User: A threonine on a helix of ribosome-binding factor A from Myxococcales sits where this nanobody's CDR1 and CDR2 meet the target. Here are the sequences, numbered sequentially rather than by an antibody scheme.

Target: MAGEVKRASRVAEGIREELSLLLTTRVRDPRLSGVLVSRVALTDDLRSARVYFRLLEGGDGDRIEAAKTGLSKAAGLLRKELGAKLKLRVVPELRFTYDEGQEARDRIDALLEEVRRERKPGE

Starting nanobody: QVQLQESGGGLVQAGGSLRLSCAASGSISSALYMGWYRQAPGKQREFVAISNGVNASYAGSVKGRFTISRDNAKNTVYLQMNSLEPEDTAVYYCNVVRLDKQYWGQGTQVTVSA

Modelled complex:
Amino acid sequence: MAGEVKRASRVAEGIREELSLLLTTRVRDPRLSGVLVSRVALTDDLRSARVYFRLLEGGDGDRIEAAKTGLSKAAGLLRKELGAKLKLRVVPELRFTYDEGQEARDRIDALLEEVRRERKPGE
Amino acid sequence: QVQLQESGGGLVQAGGSLRLSCAASGSISSALYMGWYRQAPGKQREFVAISNGVNASYAGSVKGRFTISRDNAKNTVYLQMNSLEPEDTAVYYCNVVRLDKQYWGQGTQVTVSA
Repeated sequence: MAGEVKRASRVAEGIREELSLLLTTRVRDPRLSGVLVSRVALTDDLRSARVYFRLLEGGDGDRIEAAKTGLSKAAGLLRKELGAKLKLRVVPELRFTYDEGQEARDRIDALLEEVRRERKPGE
Repeated sequence: QVQLQESGGGLVQAGGSLRLSCAASGSISSALYMGWYRQAPGKQREFVAISNGVNASYAGSVKGRFTISRDNAKNTVYLQMNSLEPEDTAVYYCNVVRLDKQYWGQGTQVTVSA
């Protein structure tokens, strides 16, 4: 029970970290410039990973769609590298979703950094 | 873990140049991205430039005039700003993105007078 949840969390974090590195070091598609993986959610069977991403430059719908297209085109390479690096028996399918909540939060944090967010524990 | 401090801002006449520096207190060798943003009075923060160390991307309004670069030995990122215009007047913020989170500087004021 707890072991299976713990493994899924470890694999999801490993995927987040490795995708982040691959997208900055191995992928040349200009549509993926500034893509940042914010989190990964795995299905219980570990066969599908929802990869939440955002754009550091910000973006409208056209820019987001271009990024999703580039990510889909790179998915084969990304899955191949994930399998090799993380030594997975079955490499999950990658589904890419734009993280609209994180973009808004990052914007507010930047504008209010010196005010220190009300929920911050003591920076 | 990383503290960022911008410098190099100031007052400059239109057409002039400035070079902003952003010194990091910790290693930046593993940063995914390094970048610059700016915020003019009464406006929202806007993207200026970002680099992954190999390639750079720029906002359309500054492309051709601004250049981002970095010196890993000094843990410093730069923004060379040429052909400055009054519309470039803003507080400029340095940004470093690592696997765990983003880090921001306190900002440096750039004022371009006619």

Reply: That is target T24, in a site that also includes the strand residues V35 and L36 and loops carrying R28, S33, G34 and L56. All structures and binding outcomes here are computed, not measured. Each candidate is compared with the parent sequence, the best design so far, and substitutions always refer to the binder.

User: Binder N52 hydrogen-bonds to target T24's backbone, and V97 rests against target L36 and L56. Would a candidate with N52K and V97L outcompete the parent sequence?

Reply: No, it is predicted to lose badly. No reliable pose emerges. Either longer side chain might crowd the interface, but their effects cannot be separated.

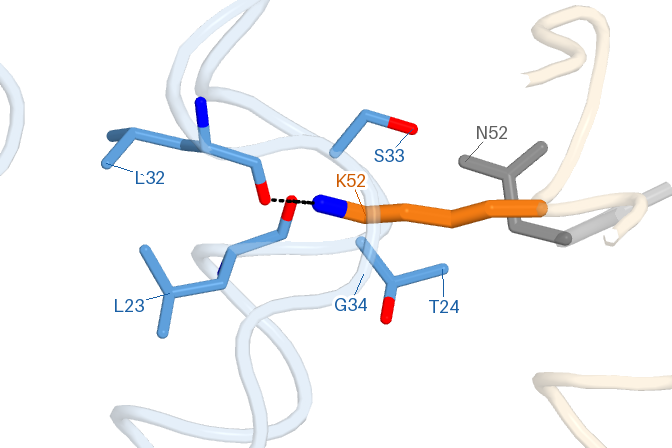
N52K near target T24, S33 and G34, with the old side chain gray, the new one orange and target residues blue. Each close-up shows one of several predicted models, with close polar atoms joined by dashes; a bond that most other predictions lack is treated as absent in the text.

User: L99 in CDR3 lies against target E17, and its backbone hydrogen-bonds to R16. Does L99F make a better binder?

Reply: No, a far worse one in the prediction, with no dependable placement. A rigid ring may fit this helix surface less well than leucine.

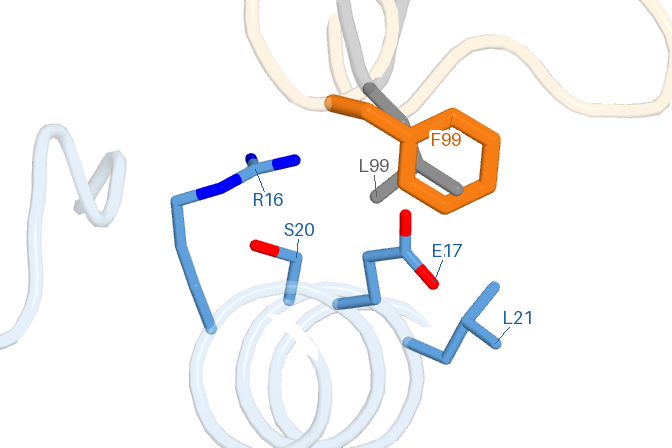
L99F beside target R16, E17, S20 and L21.

User: Binder L32 in CDR1 touches target S20 and T24. Does L32N, together with L99F, undermine what the parent sequence does well?

Reply: Yes, severely, by prediction. The pose is again uncertain. L99F does that alone, so this says little about asparagine.

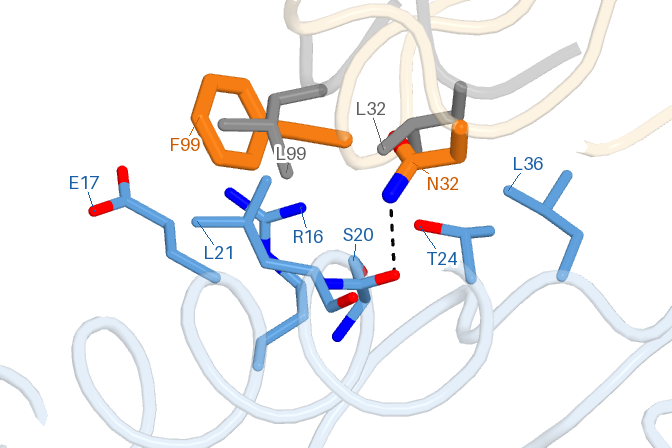
L32N and L99F near target E17, S20 and T24.

User: Q102 in CDR3 only grazes target L36, R54, L56 and D106. Is my colleague right that Q102H binds more poorly?

Reply: Yes, predicted binding is much poorer. No trustworthy pose remains, which such faint contacts do not explain.

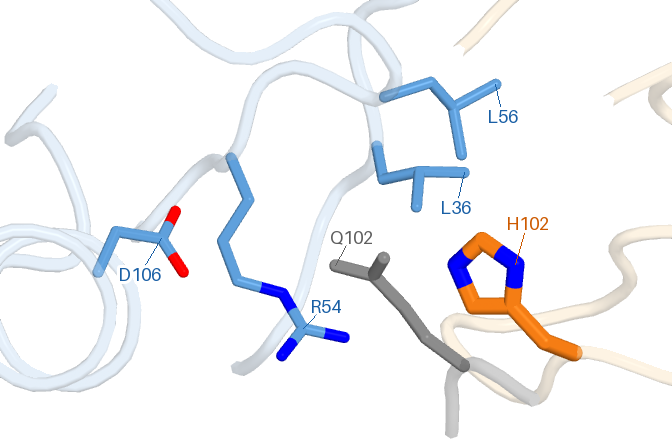
Q102H among target L36, R54, L56 and D106.

User: S57 in CDR2 brushes target S33 and E57. What's S57H likely to do to binding?

Reply: Likely diminish it greatly, with no convincing modelled complex. The ring may need more room than serine, though the contacts leave the cause open.

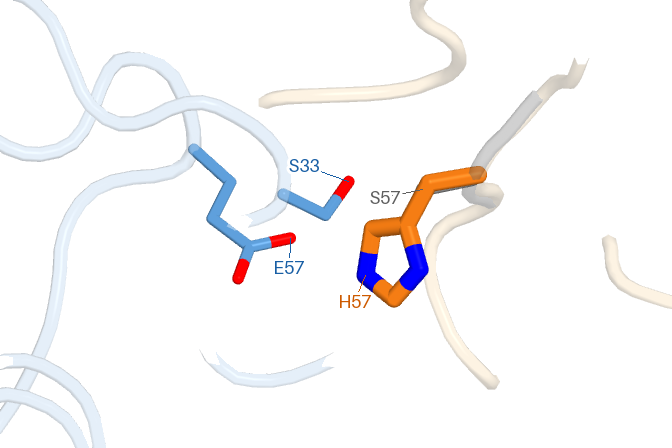
S57H, laid onto the earlier design's pose, near target S33 and E57.

User: Neither M34 in CDR1 nor N55 in CDR2 keeps steady contact with the target. After M34V and N55M, does the binder attach better?

Reply: Yes, it is predicted to attach better, and this candidate becomes the parent sequence. V34 makes no lasting contact, while M55 reaches target R28 and P30. Methionine's flexible, nonpolar chain plausibly suits proline and arginine's hydrocarbon stem, but this pair alone cannot assign credit.

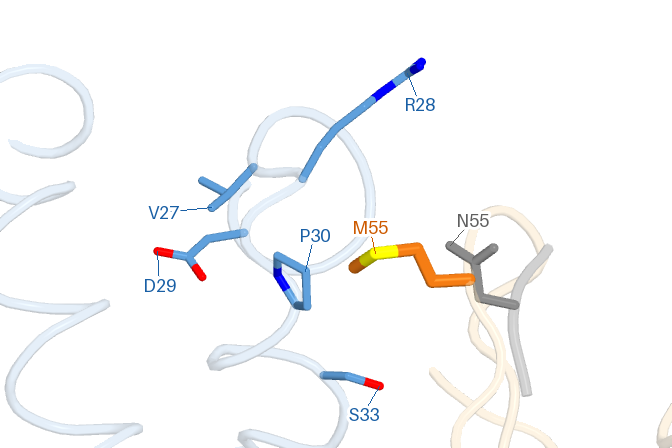
N55M by target R28, D29, P30 and S33.

User: Binder L32 now touches target S20, L21 and T24. Would L32Y outcompete the parent sequence?

Reply: No, it is expected to lose by a wide margin. The binder finds no clear position, perhaps because tyrosine is too bulky against the helix.

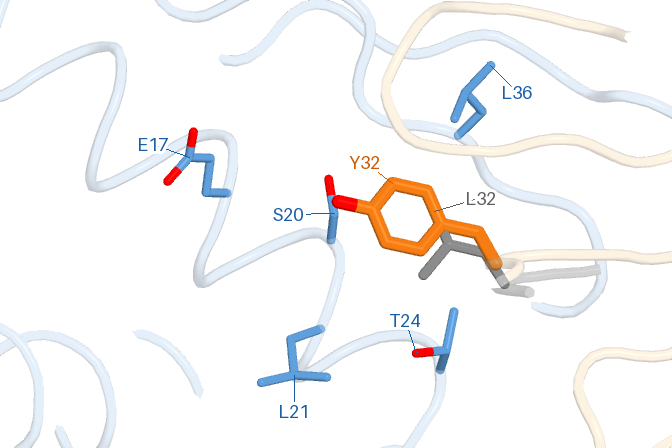
L32Y facing target S20, L21 and T24.

User: I50 in CDR2 makes only glancing contact with target S33 and G34. Does I50H make a better binder?

Reply: Yes, in the prediction it does, and it joins the parent sequence. H50 sits against target S33, G34 and L56 and hydrogen-bonds to E57. The ring probably fills spare space while adding a polar partner that isoleucine cannot offer. Binder M55 also picks up target S33, although binder R45 comes near the like-charged target R117.

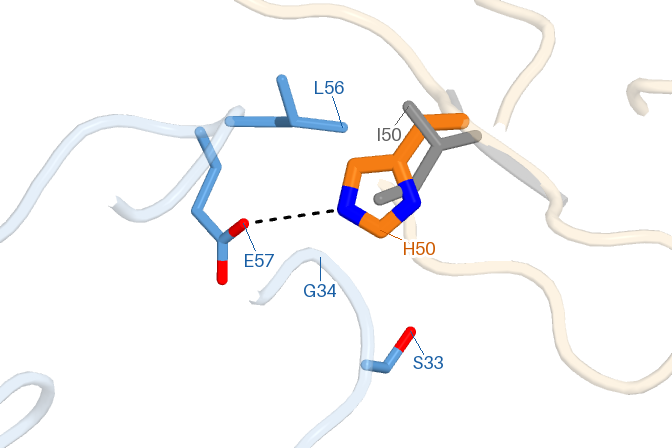
I50H with target S33, G34, L56 and E57.

User: Does V97S undermine the parent sequence, given that valine rests on target L36 and L56?

Reply: Yes, the predicted loss is large. Serine hardly reaches either leucine, and binder Y33 gains target L36 but loses its packing and hydrogen bond with V35. A small polar group presumably leaves this greasy patch poorly covered.

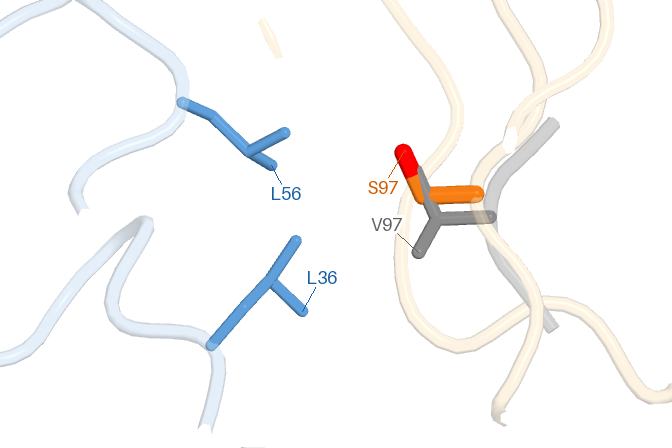
V97S opposite target L36 and L56.

User: Binder M55 now lies along target R28, D29 and S33. My colleague thinks M55N binds more poorly. Is that true?

Reply: Yes, the prediction agrees. Asparagine holds no steady contact, and other packing goes too, including binder Y33 on target V35 and binder N52 on target T24. Since V34 stays, this reversal isolates a benefit of methionine, probably its reach.

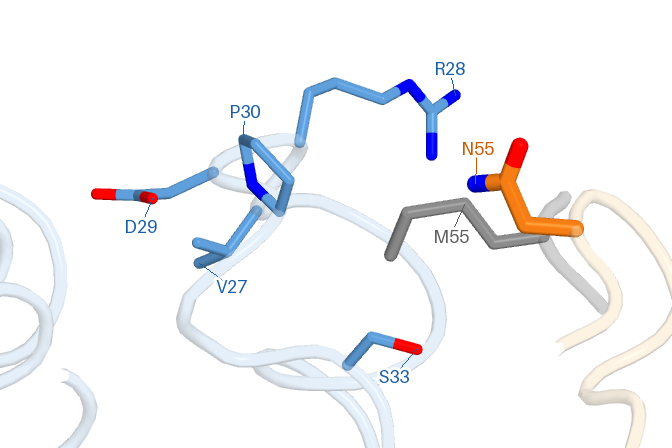
M55N by target R28, D29 and S33.

User: Binder L32 touches target S20 and T24, while N52 rests on T24 and bonds to its backbone. What are L32H and N52Y likely to do together?

Reply: Likely weaken binding sharply, with no credible modelled pose. Two rings may overcrowd T24, but neither can be singled out.

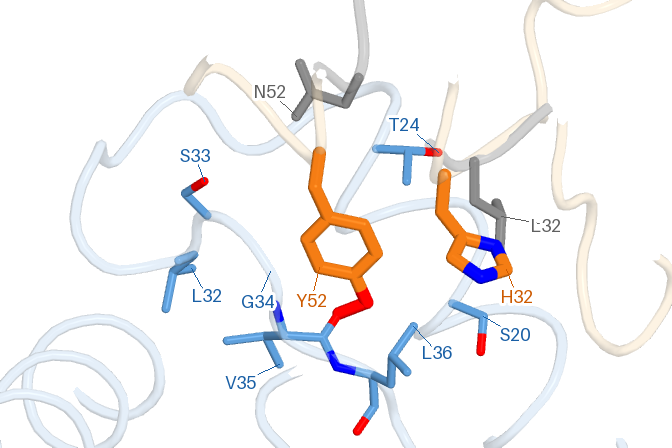
L32H and N52Y around target S20, T24 and G34.

User: After L32H with L99H, replacing the leucines at target S20 and T24 and at R16 and E17, does the binder attach better?

Reply: No, far less well in the prediction. H32 keeps S20 and T24, but H99 merely skims target E17 and L36, without the R16 bond. The pose shifts and binder Y33 lets go of target V35. The leucines may help hold the binder in register, though their shares are unresolved.

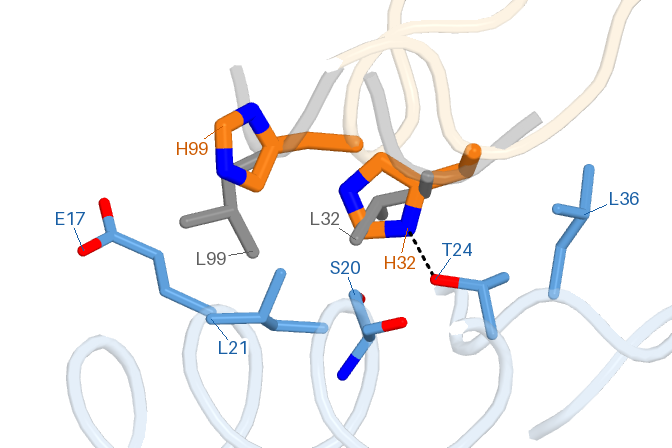
L32H and L99H near target E17, S20, T24 and L36.

User: Binder Y33 covers target T24, G34, V35 and L56, hydrogen-bonding to the G34 and V35 backbone. Would Y33P with L99Y, at target R16 and E17, outcompete the parent sequence?

Reply: No, it is predicted to fall far behind, with no settled pose. Proline lacks tyrosine's reach and hydrogen-bond donors, but a ring at 99 could also be responsible.

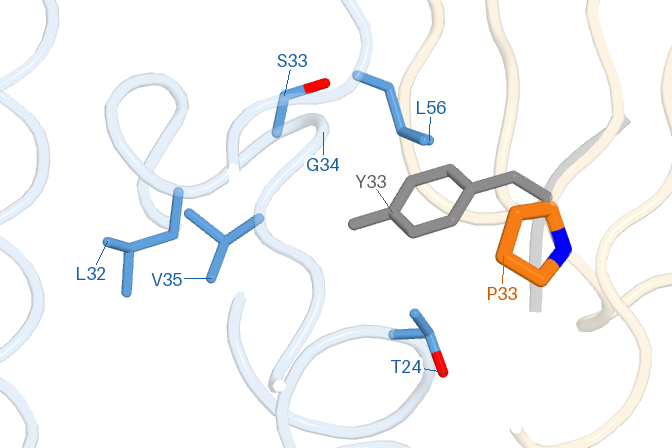
Y33P, laid onto the earlier design's pose, near target T24, G34, V35 and L56.

User: G53 in CDR2 has no steady target contact. Does G53A make a better binder?

Reply: Yes, a better one by prediction, so it enters the parent sequence. A53 touches target T25 and forms a backbone-to-backbone hydrogen bond with T24, while binder N52 gives up its own bond there. Binder V54 also gains T25. Alanine may steady the loop while adding a small packing surface.

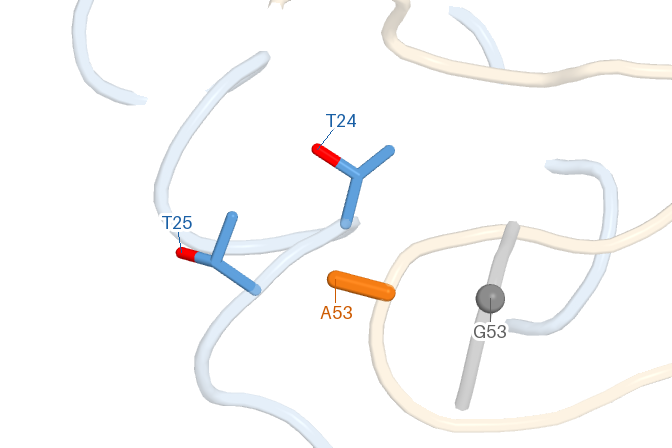
G53A beside target T24 and T25.

User: Does L32S, at the contact with target S20 and T24, undermine the parent sequence?

Reply: Yes, heavily, according to the prediction. Serine keeps no stable contact. Binder A31 gains target L21 and Y33 gains L36, but Y33's packing on V35 and H50's on G34 disappear. With tyrosine also losing, the position seems to need a medium-sized hydrophobic group.

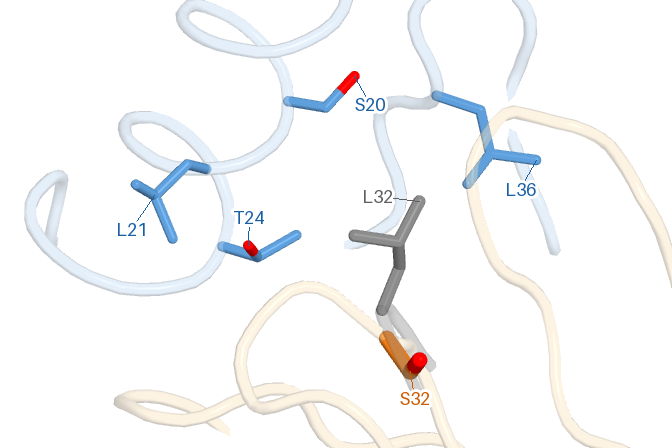
L32S facing target S20, L21 and T24.

User: L99 still meets target R16 and E17. Is my colleague right that L99E binds more poorly?

Reply: Yes, predicted binding is weaker. Glutamate makes no lasting contact despite the nearby R16, and binder H50 loses target L56. Repulsion from E17 may contribute, and the losses with rings suggest leucine's shape matters too.

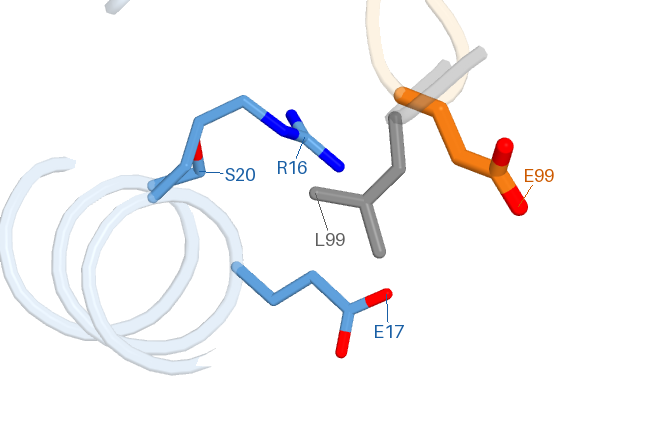
L99E near target R16, E17 and S20.

User: Which design comes out best, and what does this target want?

Reply: The best carries M34V, I50H, G53A and N55M. It is predicted to bind far better than the start, with a confidently modelled interface.

Final nanobody: QVQLQESGGGLVQAGGSLRLSCAASGSISSALYVGWYRQAPGKQREFVAHSNAVMASYAGSVKGRFTISRDNAKNTVYLQMNSLEPEDTAVYYCNVVRLDKQYWGQGTQVTVSA

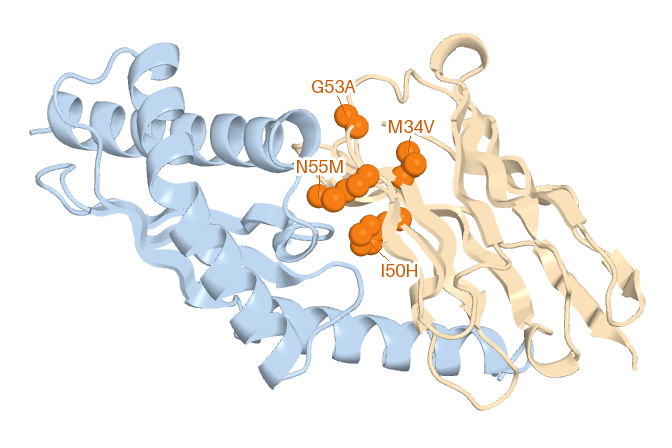
The final complex, with the target pale blue, the binder pale orange and side chains that differ from the start as orange spheres.

The predictions favor keeping the binder's nonpolar contacts: L32 on target S20 and T24, V97 on L36 and L56, and L99 on E17, with its backbone bonded to R16. Binder Y33 spans the center and bonds to the target's G34 and V35 backbone, though it is never changed alone. Framework Y37 and F47 meet target L56 and E57.

The predicted gains lie in CDR2: a hydrogen-bonding ring at 50 for target E57, a small alanine at 53 for T24 and T25, and a long, flexible nonpolar chain at 55 for the R28 loop. Binder V34 has no demonstrated role.

The predictions argue against tyrosine or serine at 32, serine at 97, and phenylalanine or glutamate at 99. They also disfavor histidine at 57 and 102, so a light contact does not guarantee room for change.